# A nanobody against the ribonuclease VapC

The starting design was a 118-residue nanobody, modelled with its CDR2 and CDR3 loops against a largely helical face of VapC, a ribonuclease from an unclassified Chloroflexota bacterium. All structures and binding effects described here were inferred by computation, and none was observed experimentally.

Target sequence: MSRVFVDTSALLALLDRADPRHEPARAAFETLADSELMTHGYVVAETIAVTRRRLGVEGVITLLDDILPVIDVAPVEPAMHVKAQALYRESLSSGTSFVDRVSLAVIERDGITSALALDPDLAGPGLTLLPPP

Starting nanobody: QVQLVESGGGLVQAGGSLRLSCVVSGSIFGPYSNGWYRQAPGKQRELVAAISSVDSTYYVDSVKGRFTISKDNAKKTVYLQMNSLKPEDTADYFCNLRAILYRDLDVWGQGTQVTVSS

Structure prediction before any mutation:
């Protein structure tokens, strides 16, 4: 089974029932129930922070206890952090976040071809976004 | 269909105890969590206690050490043991079941009134 990368945008849409893309995100997660889901620690940190602000403790409990256990969370290695930071510094005008730079590096390193993501900044050749835009 | 039925509310003197029960009917695929919420008159509904799919618990600060959430999977029942009750605990108490990862469930009971007299 190929691994599927999970982005902050998909997790936030899943968690927030008021998001108009909530049901497409939930359905994409359901379709991938037998797939190997993975992400990295900076996505987790970002998602926790945003969830706490927008959805409160209930959202964070759901994220930490019901969602994250089914996702393989890889550490961000020092070399990857440095590479992503340099790329971010070079492209400040693009609007691509630092977390997205780390995500793109993980996707490339691991040969990932599918991502649970609603963020167009992750779109690119060789990567299929779920749910489809 | 998943349904929740609460019981155990009533009138109790300050310092007393009550045990709320929430019977869950139906089948649930995947991880889910249960919570007890309360709503006092003129206030928004607030989370009081939660128990996650991995049996980790959460309590709002005002009830820590006094309230205990637990579940009995054989009886499909979620409990809220409320000890050392205070007048400010007076509210309608609601049981909730939430599943989001593979199914979109957000199920509420009808509520049970708890009144704590001084």
């Amino acid at each position: 089974m190929s691994r599927v990368f999970v982005d902050t945008s998909a997790l936030l849409a899943l968690l927030d029932r008021a998001d108009p893309r909530h049901e497409p995100a939930r359905a994409a997660f359901e379709t991938l129930a037998d797939s190997e889901l993975m992400t990295h620690g900076y996505v987790v940190a970002e998602t926790i922070a945003v969830t706490r602000r927008r959805l409160g403790v209930e959202g964070v409990i759901t994220l930490l206890d019901d969602i994250l256990p089914v996702i393989d969370v890889a550490p961000v290695e020092p070399a990857m952090h440095v590479k992503a930071q340099a790329l971010y510094r070079e492209s400040l005008s693009s609007g691509t976040s630092f977390v997205d730079r780390v995500s793109l590096a993980v996707i490339e390193r691991d040969g990932i071809t599918s991502a649970l993501a609603l963020d167009p900044d992750l779109a690119g050749p060789g990567l299929t976004l779920l749910p489809p835009p | 269909q998943v349904q929740l039925v609460e019981s155990g509310g009533g009138l109790v003197q300050a310092g007393g105890s009550l045990r709320l029960s929430c019977v869950v009917s139906g089948s649930i695929f995947g991880p889910y969590s249960n919570g007890w919420y309360r709503q006092a008159p003129g206030k928004q509904r607030e989370l009081v206690a939660a128990i996650s799919s991995v049996d980790s618990t959460y309590y709002v600060d005002s009830v820590k050490g006094r309230f205990t959430i637990s579940k009995d999977n054989a009886k499909k029942t979620v409990y809220l043991q409320m000890n050392s009750l205070k007048p400010e605990d007076t509210a309608d108490y609601f049981c909730n079941l939430r599943a989001i990862l593979y199914r979109d469930l957000d199920v509420w009971g009808q509520g049970t009134q708890v009144t704590v007299s001084s």

Residues are numbered sequentially along each chain, without an antibody numbering scheme. CDR3 lay across the target's Leu14, Phe29, Ile67 and Val70, with polar links to Arg17, His22 and Arg26. CDR2 met the target's Asp65 and Asp66, while the framework residues Tyr37 and Leu47 rested against its Glu58. Each mutant was made from, and compared with, the best design so far, called the working design.

## The CDR3 loop

After the paired swaps Leu101Val and Leu105Phe, binding was predicted to deteriorate sharply. Leu101 had packed against the target's Phe29 and Val70, and the backbone of Leu105 had hydrogen-bonded to its Arg17. The mutant had no reliable pose. Valine may fall short of the hydrophobic patch, or phenylalanine may crowd the loop, but the two effects could not be separated.

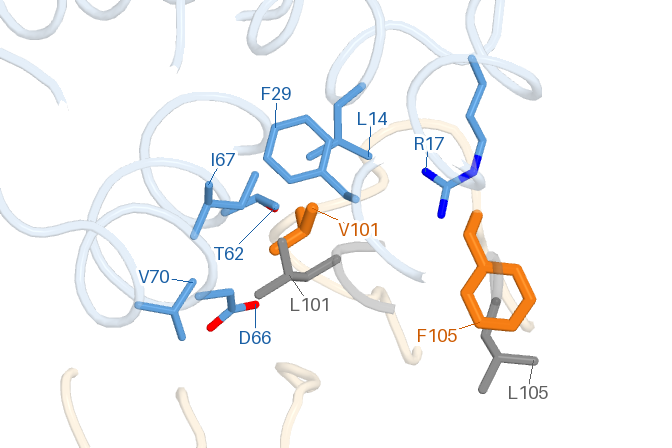
Leu101Val and Leu105Phe laid onto the earlier pose near target Arg17, Phe29 and Val70, with old side chains gray, new ones orange and target residues blue. Throughout, dashed lines are the polar contacts of just the one model drawn; only those that persist from model to model count as bonds in the text.

The Ile100Glu mutant was a weaker predicted hit than the working design. Ile100 had nestled among the target's Leu14, Leu15, His22, Thr62 and Ile67, whereas glutamate gave no dependable placement. Burying a charge in such nonpolar surroundings probably costs too much.

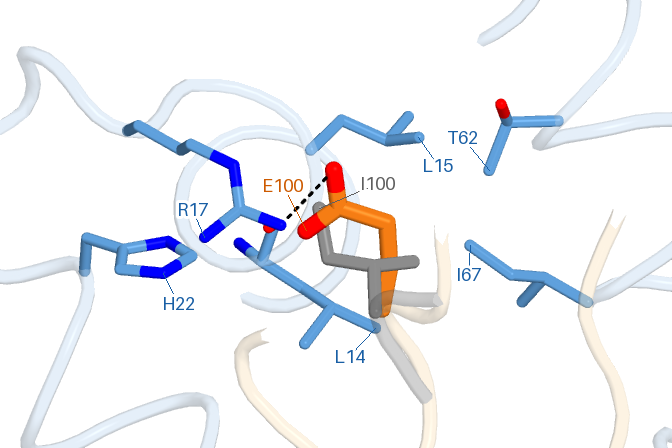
Ile100Glu beside target Leu14, Leu15, His22, Thr62 and Ile67.

Following Ala99Ser and Ile100Tyr, predicted binding was reduced. The backbone of Ala99 had bonded to the target's Arg17, but the mutant's contacts were uncertain. Tyrosine may be too large and polar for the isoleucine's niche, although the serine could also have contributed.

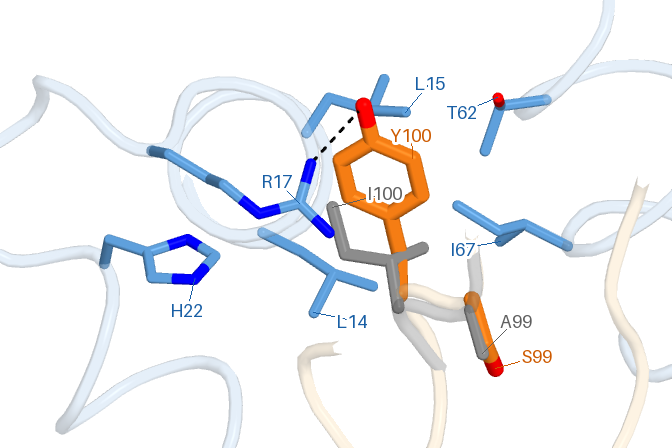
Ala99Ser and Ile100Tyr near target Leu14, Leu15, Arg17 and Ile67.

Modelled binding deteriorated after Arg98Lys and Ala99Gly, and no clear pose emerged. Arg98 had sat near the like charge of the target's Arg17. Lysine would preserve that repulsion, while glycine might loosen the backbone that bonded to the same arginine. Neither swap was tested alone.

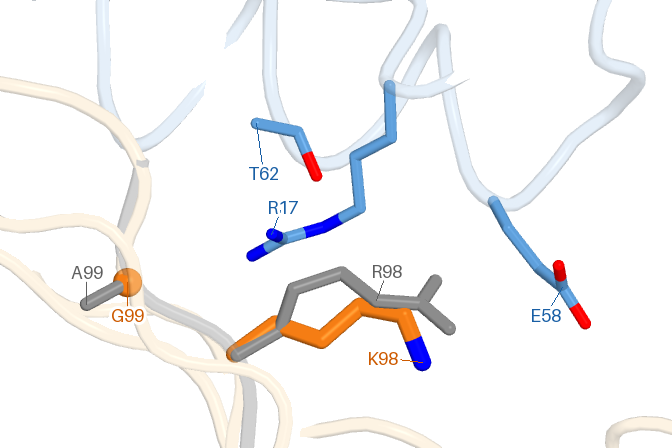
Arg98Lys and Ala99Gly near target Arg17, Glu58 and Thr62.

## CDR2 at the aspartate pair

The binder with Ser52Gly was predicted to be a comparable hit, and the working design was retained. Ser52 had packed on and hydrogen-bonded to the target's Asp65, whereas glycine only grazed Asp65 and Asp66. New hydrogen bonds from the binder's Ser33 to Asp66 and Ser56 to Asp65 may have compensated.

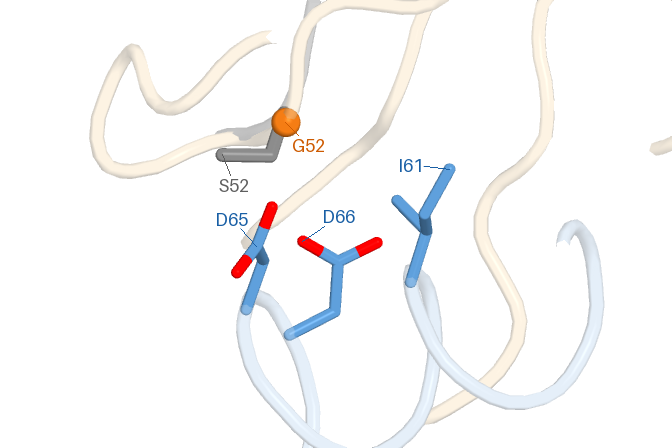
Ser52Gly beside target Asp65 and Asp66.

Following Ser52Arg and Arg98Lys, computed binding was reduced. Arginine might seem a natural partner for the target's aspartates, yet the serine's close contact gave way to an unresolved pose. Space may have been limiting, though the lysine shared suspicion.

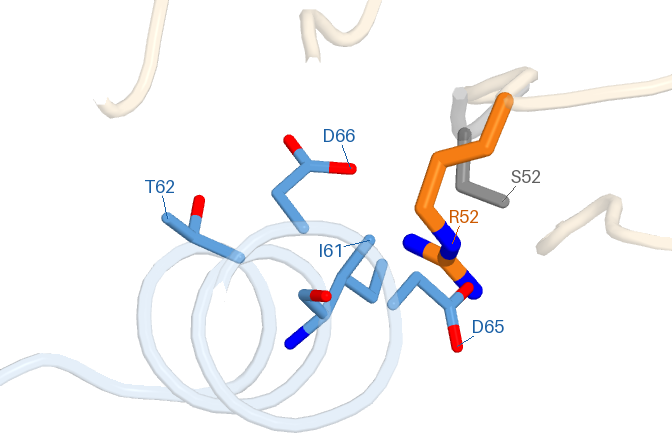
Ser52Arg laid onto the earlier pose near target Ile61, Thr62, Asp65 and Asp66.

After Ser52Asn alone, predicted binding deteriorated greatly. Asparagine can donate hydrogen bonds as serine does, but no credible arrangement against the target's Asp65 was found. Taken together, the mutants at position 52 suggested that small size mattered more than bonding ability.

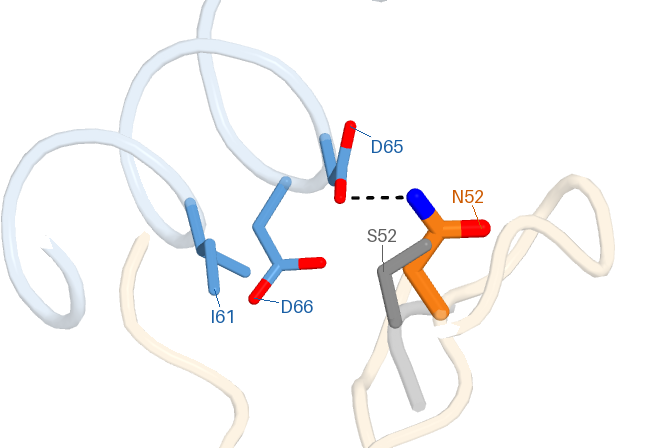
Ser52Asn beside target Ile61, Asp65 and Asp66.

## The tyrosine contacts

The Tyr102Phe mutant was a weaker hit in the predictions and lacked a settled pose. In CDR3, Tyr102 had packed on the target's Ala33 and bonded through its backbone to Arg26. Phenylalanine could in principle do both, so these contacts did not explain why removing the hydroxyl mattered.

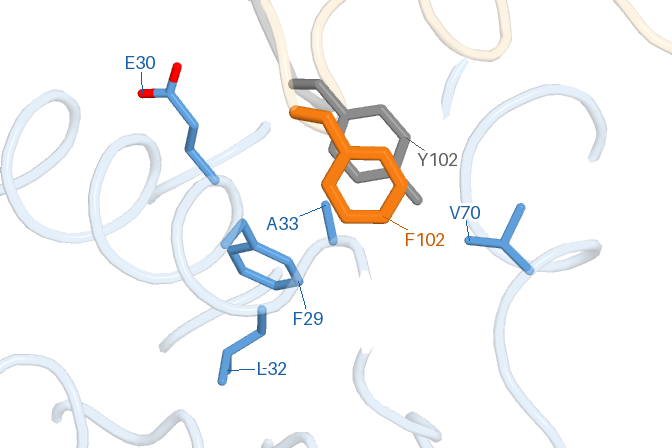
Tyr102Phe near target Phe29, Glu30 and Ala33.

Following Tyr58Leu in CDR2, modelled binding was reduced. The tyrosine had covered the target's Val57 and Ile61, while the leucine mutant could not be placed with confidence. Hydrophobicity alone apparently did not replace a broad, flat ring.

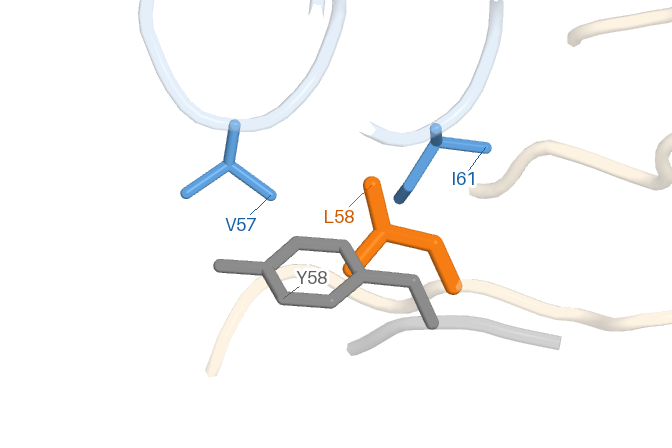
Tyr58Leu beside target Val57 and Ile61.

Binding was also predicted to deteriorate after Tyr58Val, again without a trustworthy pose. Valine is shorter still, and its result was consistent with a need for the ring's reach across the same two target residues.

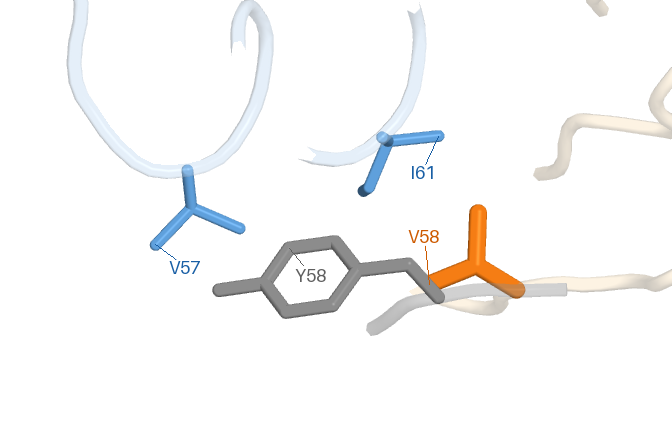
Tyr58Val beside target Val57 and Ile61.

## Polar contacts around the interface

The binder with Asp106Gln was a weaker computed hit than the working design. Asp106, in CDR3, had only brushed the target's Arg17, and the glutamine's position was uncertain. A longer-range charge attraction may have been lost, but so slight a contact offered little explanation.

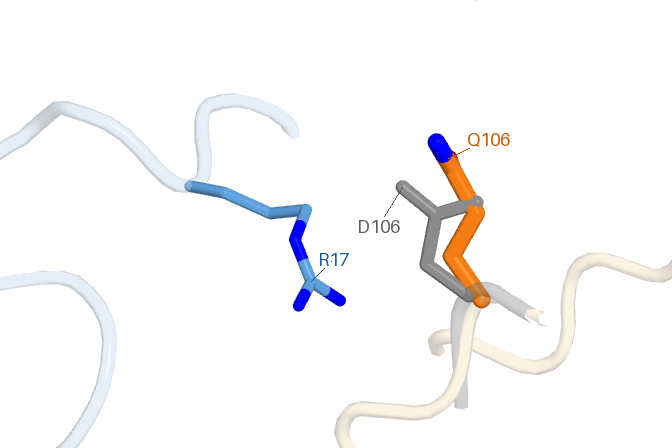
Asp106Gln near target Arg17.

Following Ser53Tyr in CDR2, predicted binding was reduced. Ser53 had hydrogen-bonded to the backbone of the target's Asp65, and to Asp66 through both its own backbone and its side chain. The mutant yielded no convincing pose, plausibly because a bulky ring could not fit this close network.

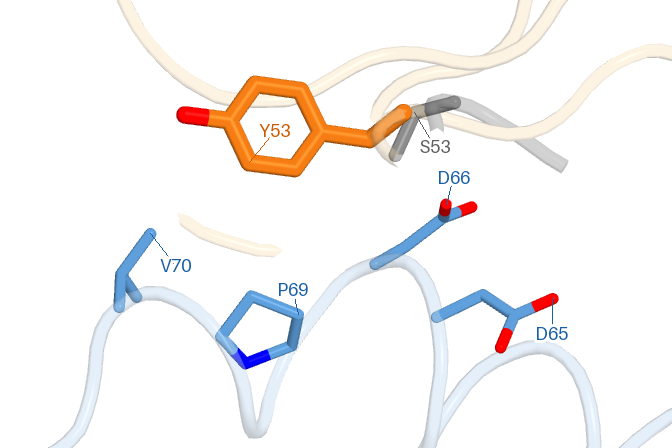
Ser53Tyr near target Asp65, Asp66, Pro69 and Val70.

After Arg103Ser in CDR3, predicted binding improved, and this mutant became the working design. Arg103 had just skimmed the target's Arg26, and serine made no lasting contact. The binder's Arg98 was no longer close to the target's Arg17, although the backbone bond from Tyr102 to Arg26 also disappeared. Less repulsion between positive charges was a plausible source of the gain.

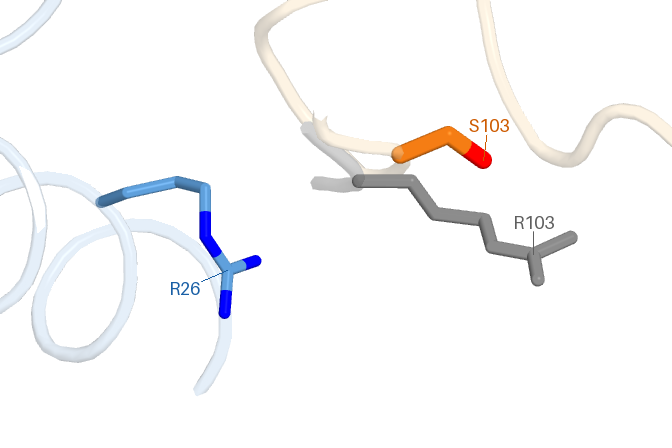
Arg103Ser near target Arg26.

Adding Asp104Gly gave a much stronger predicted hit, and the swap was carried forward. Asp104 had formed a salt bridge with the target's Arg17, hydrogen-bonded to His22 and packed on Arg26, but it also lay near the negative Glu23. Glycine instead bonded to Arg17 through its backbone.

Elsewhere, the binder's Arg98 now packed on the target's Glu58, Leu101 reached Ile67, and Tyr102 regained its bond to Arg26. Ala99 and Leu105 lost their backbone bonds to Arg17, and Ile100 left Leu15. Relief of repulsion and a more flexible backbone may have let the loop reseat, outweighing even a salt bridge.

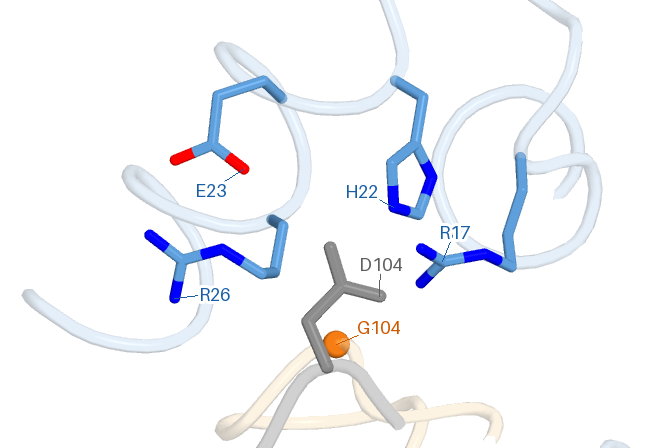
Asp104Gly near target Arg17, His22, Glu23 and Arg26.

Following Gly35Met in CDR1 and Ser56Lys in CDR2, modelled binding was enhanced, and both swaps were kept. Gly35 had made no steady contact, whereas methionine packed against the target's Glu58. Lys56, like the serine before it, scarcely reached the target's Asp65. Added packing or a broader charge attraction could have helped, but neither swap was isolated.

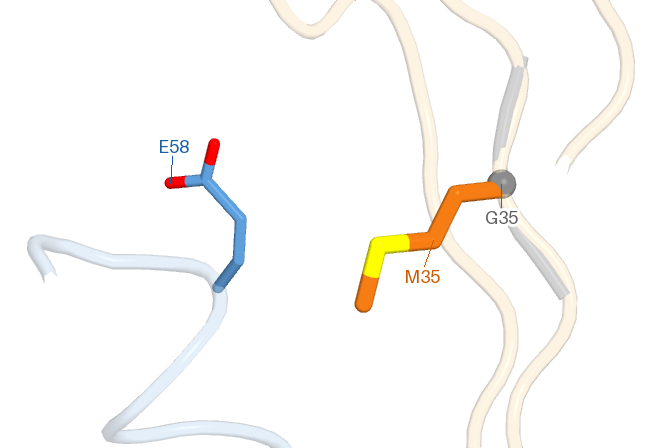
Gly35Met beside target Glu58.

## The assembled interface

The best design carried Gly35Met, Ser56Lys, Arg103Ser and Asp104Gly. It was predicted to bind far better than the start, with a confidently modelled interface.

Final nanobody: QVQLVESGGGLVQAGGSLRLSCVVSGSIFGPYSNMWYRQAPGKQRELVAAISSVDKTYYVDSVKGRFTISKDNAKKTVYLQMNSLKPEDTADYFCNLRAILYSGLDVWGQGTQVTVSS

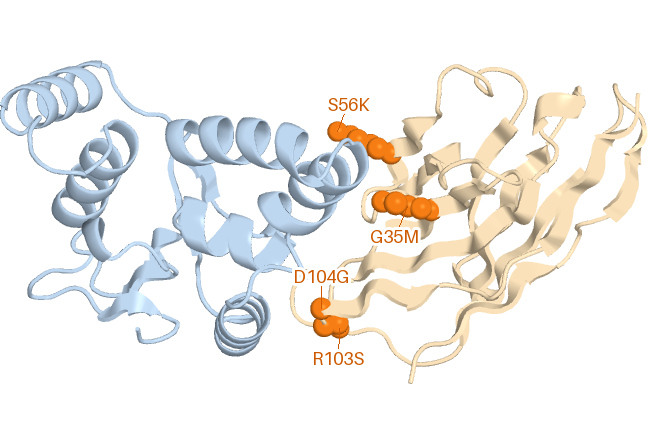
The final complex, with the target pale blue, the binder pale orange and side chains that differ from the start as orange spheres.

On this face of VapC, the predictions favor nonpolar side chains at the centre of CDR3: Ile100 against the target's Leu14 and Thr62, and Leu101 against its Phe29, Ile67 and Val70. They favor tyrosine at binder position 58, over the target's Val57 and Ile61, and at 102, beside its Phe29, Glu30 and Ala33. The target's Asp65 and Asp66 suit small residues, with serine or glycine at binder position 52 and serine at 53. Its Glu58 is enclosed by the binder's Met35, Tyr37, Leu47 and Arg98.

Near the target's Arg17 and Arg26, the models prefer small, uncharged residues at binder positions 103 and 104, with Asp106 retained. They disfavor charge at 100, bulk at 52 or 53, and smaller aliphatic replacements for Tyr58. Even a salt bridge may be worth giving up when it holds a side chain close to a like charge on the target.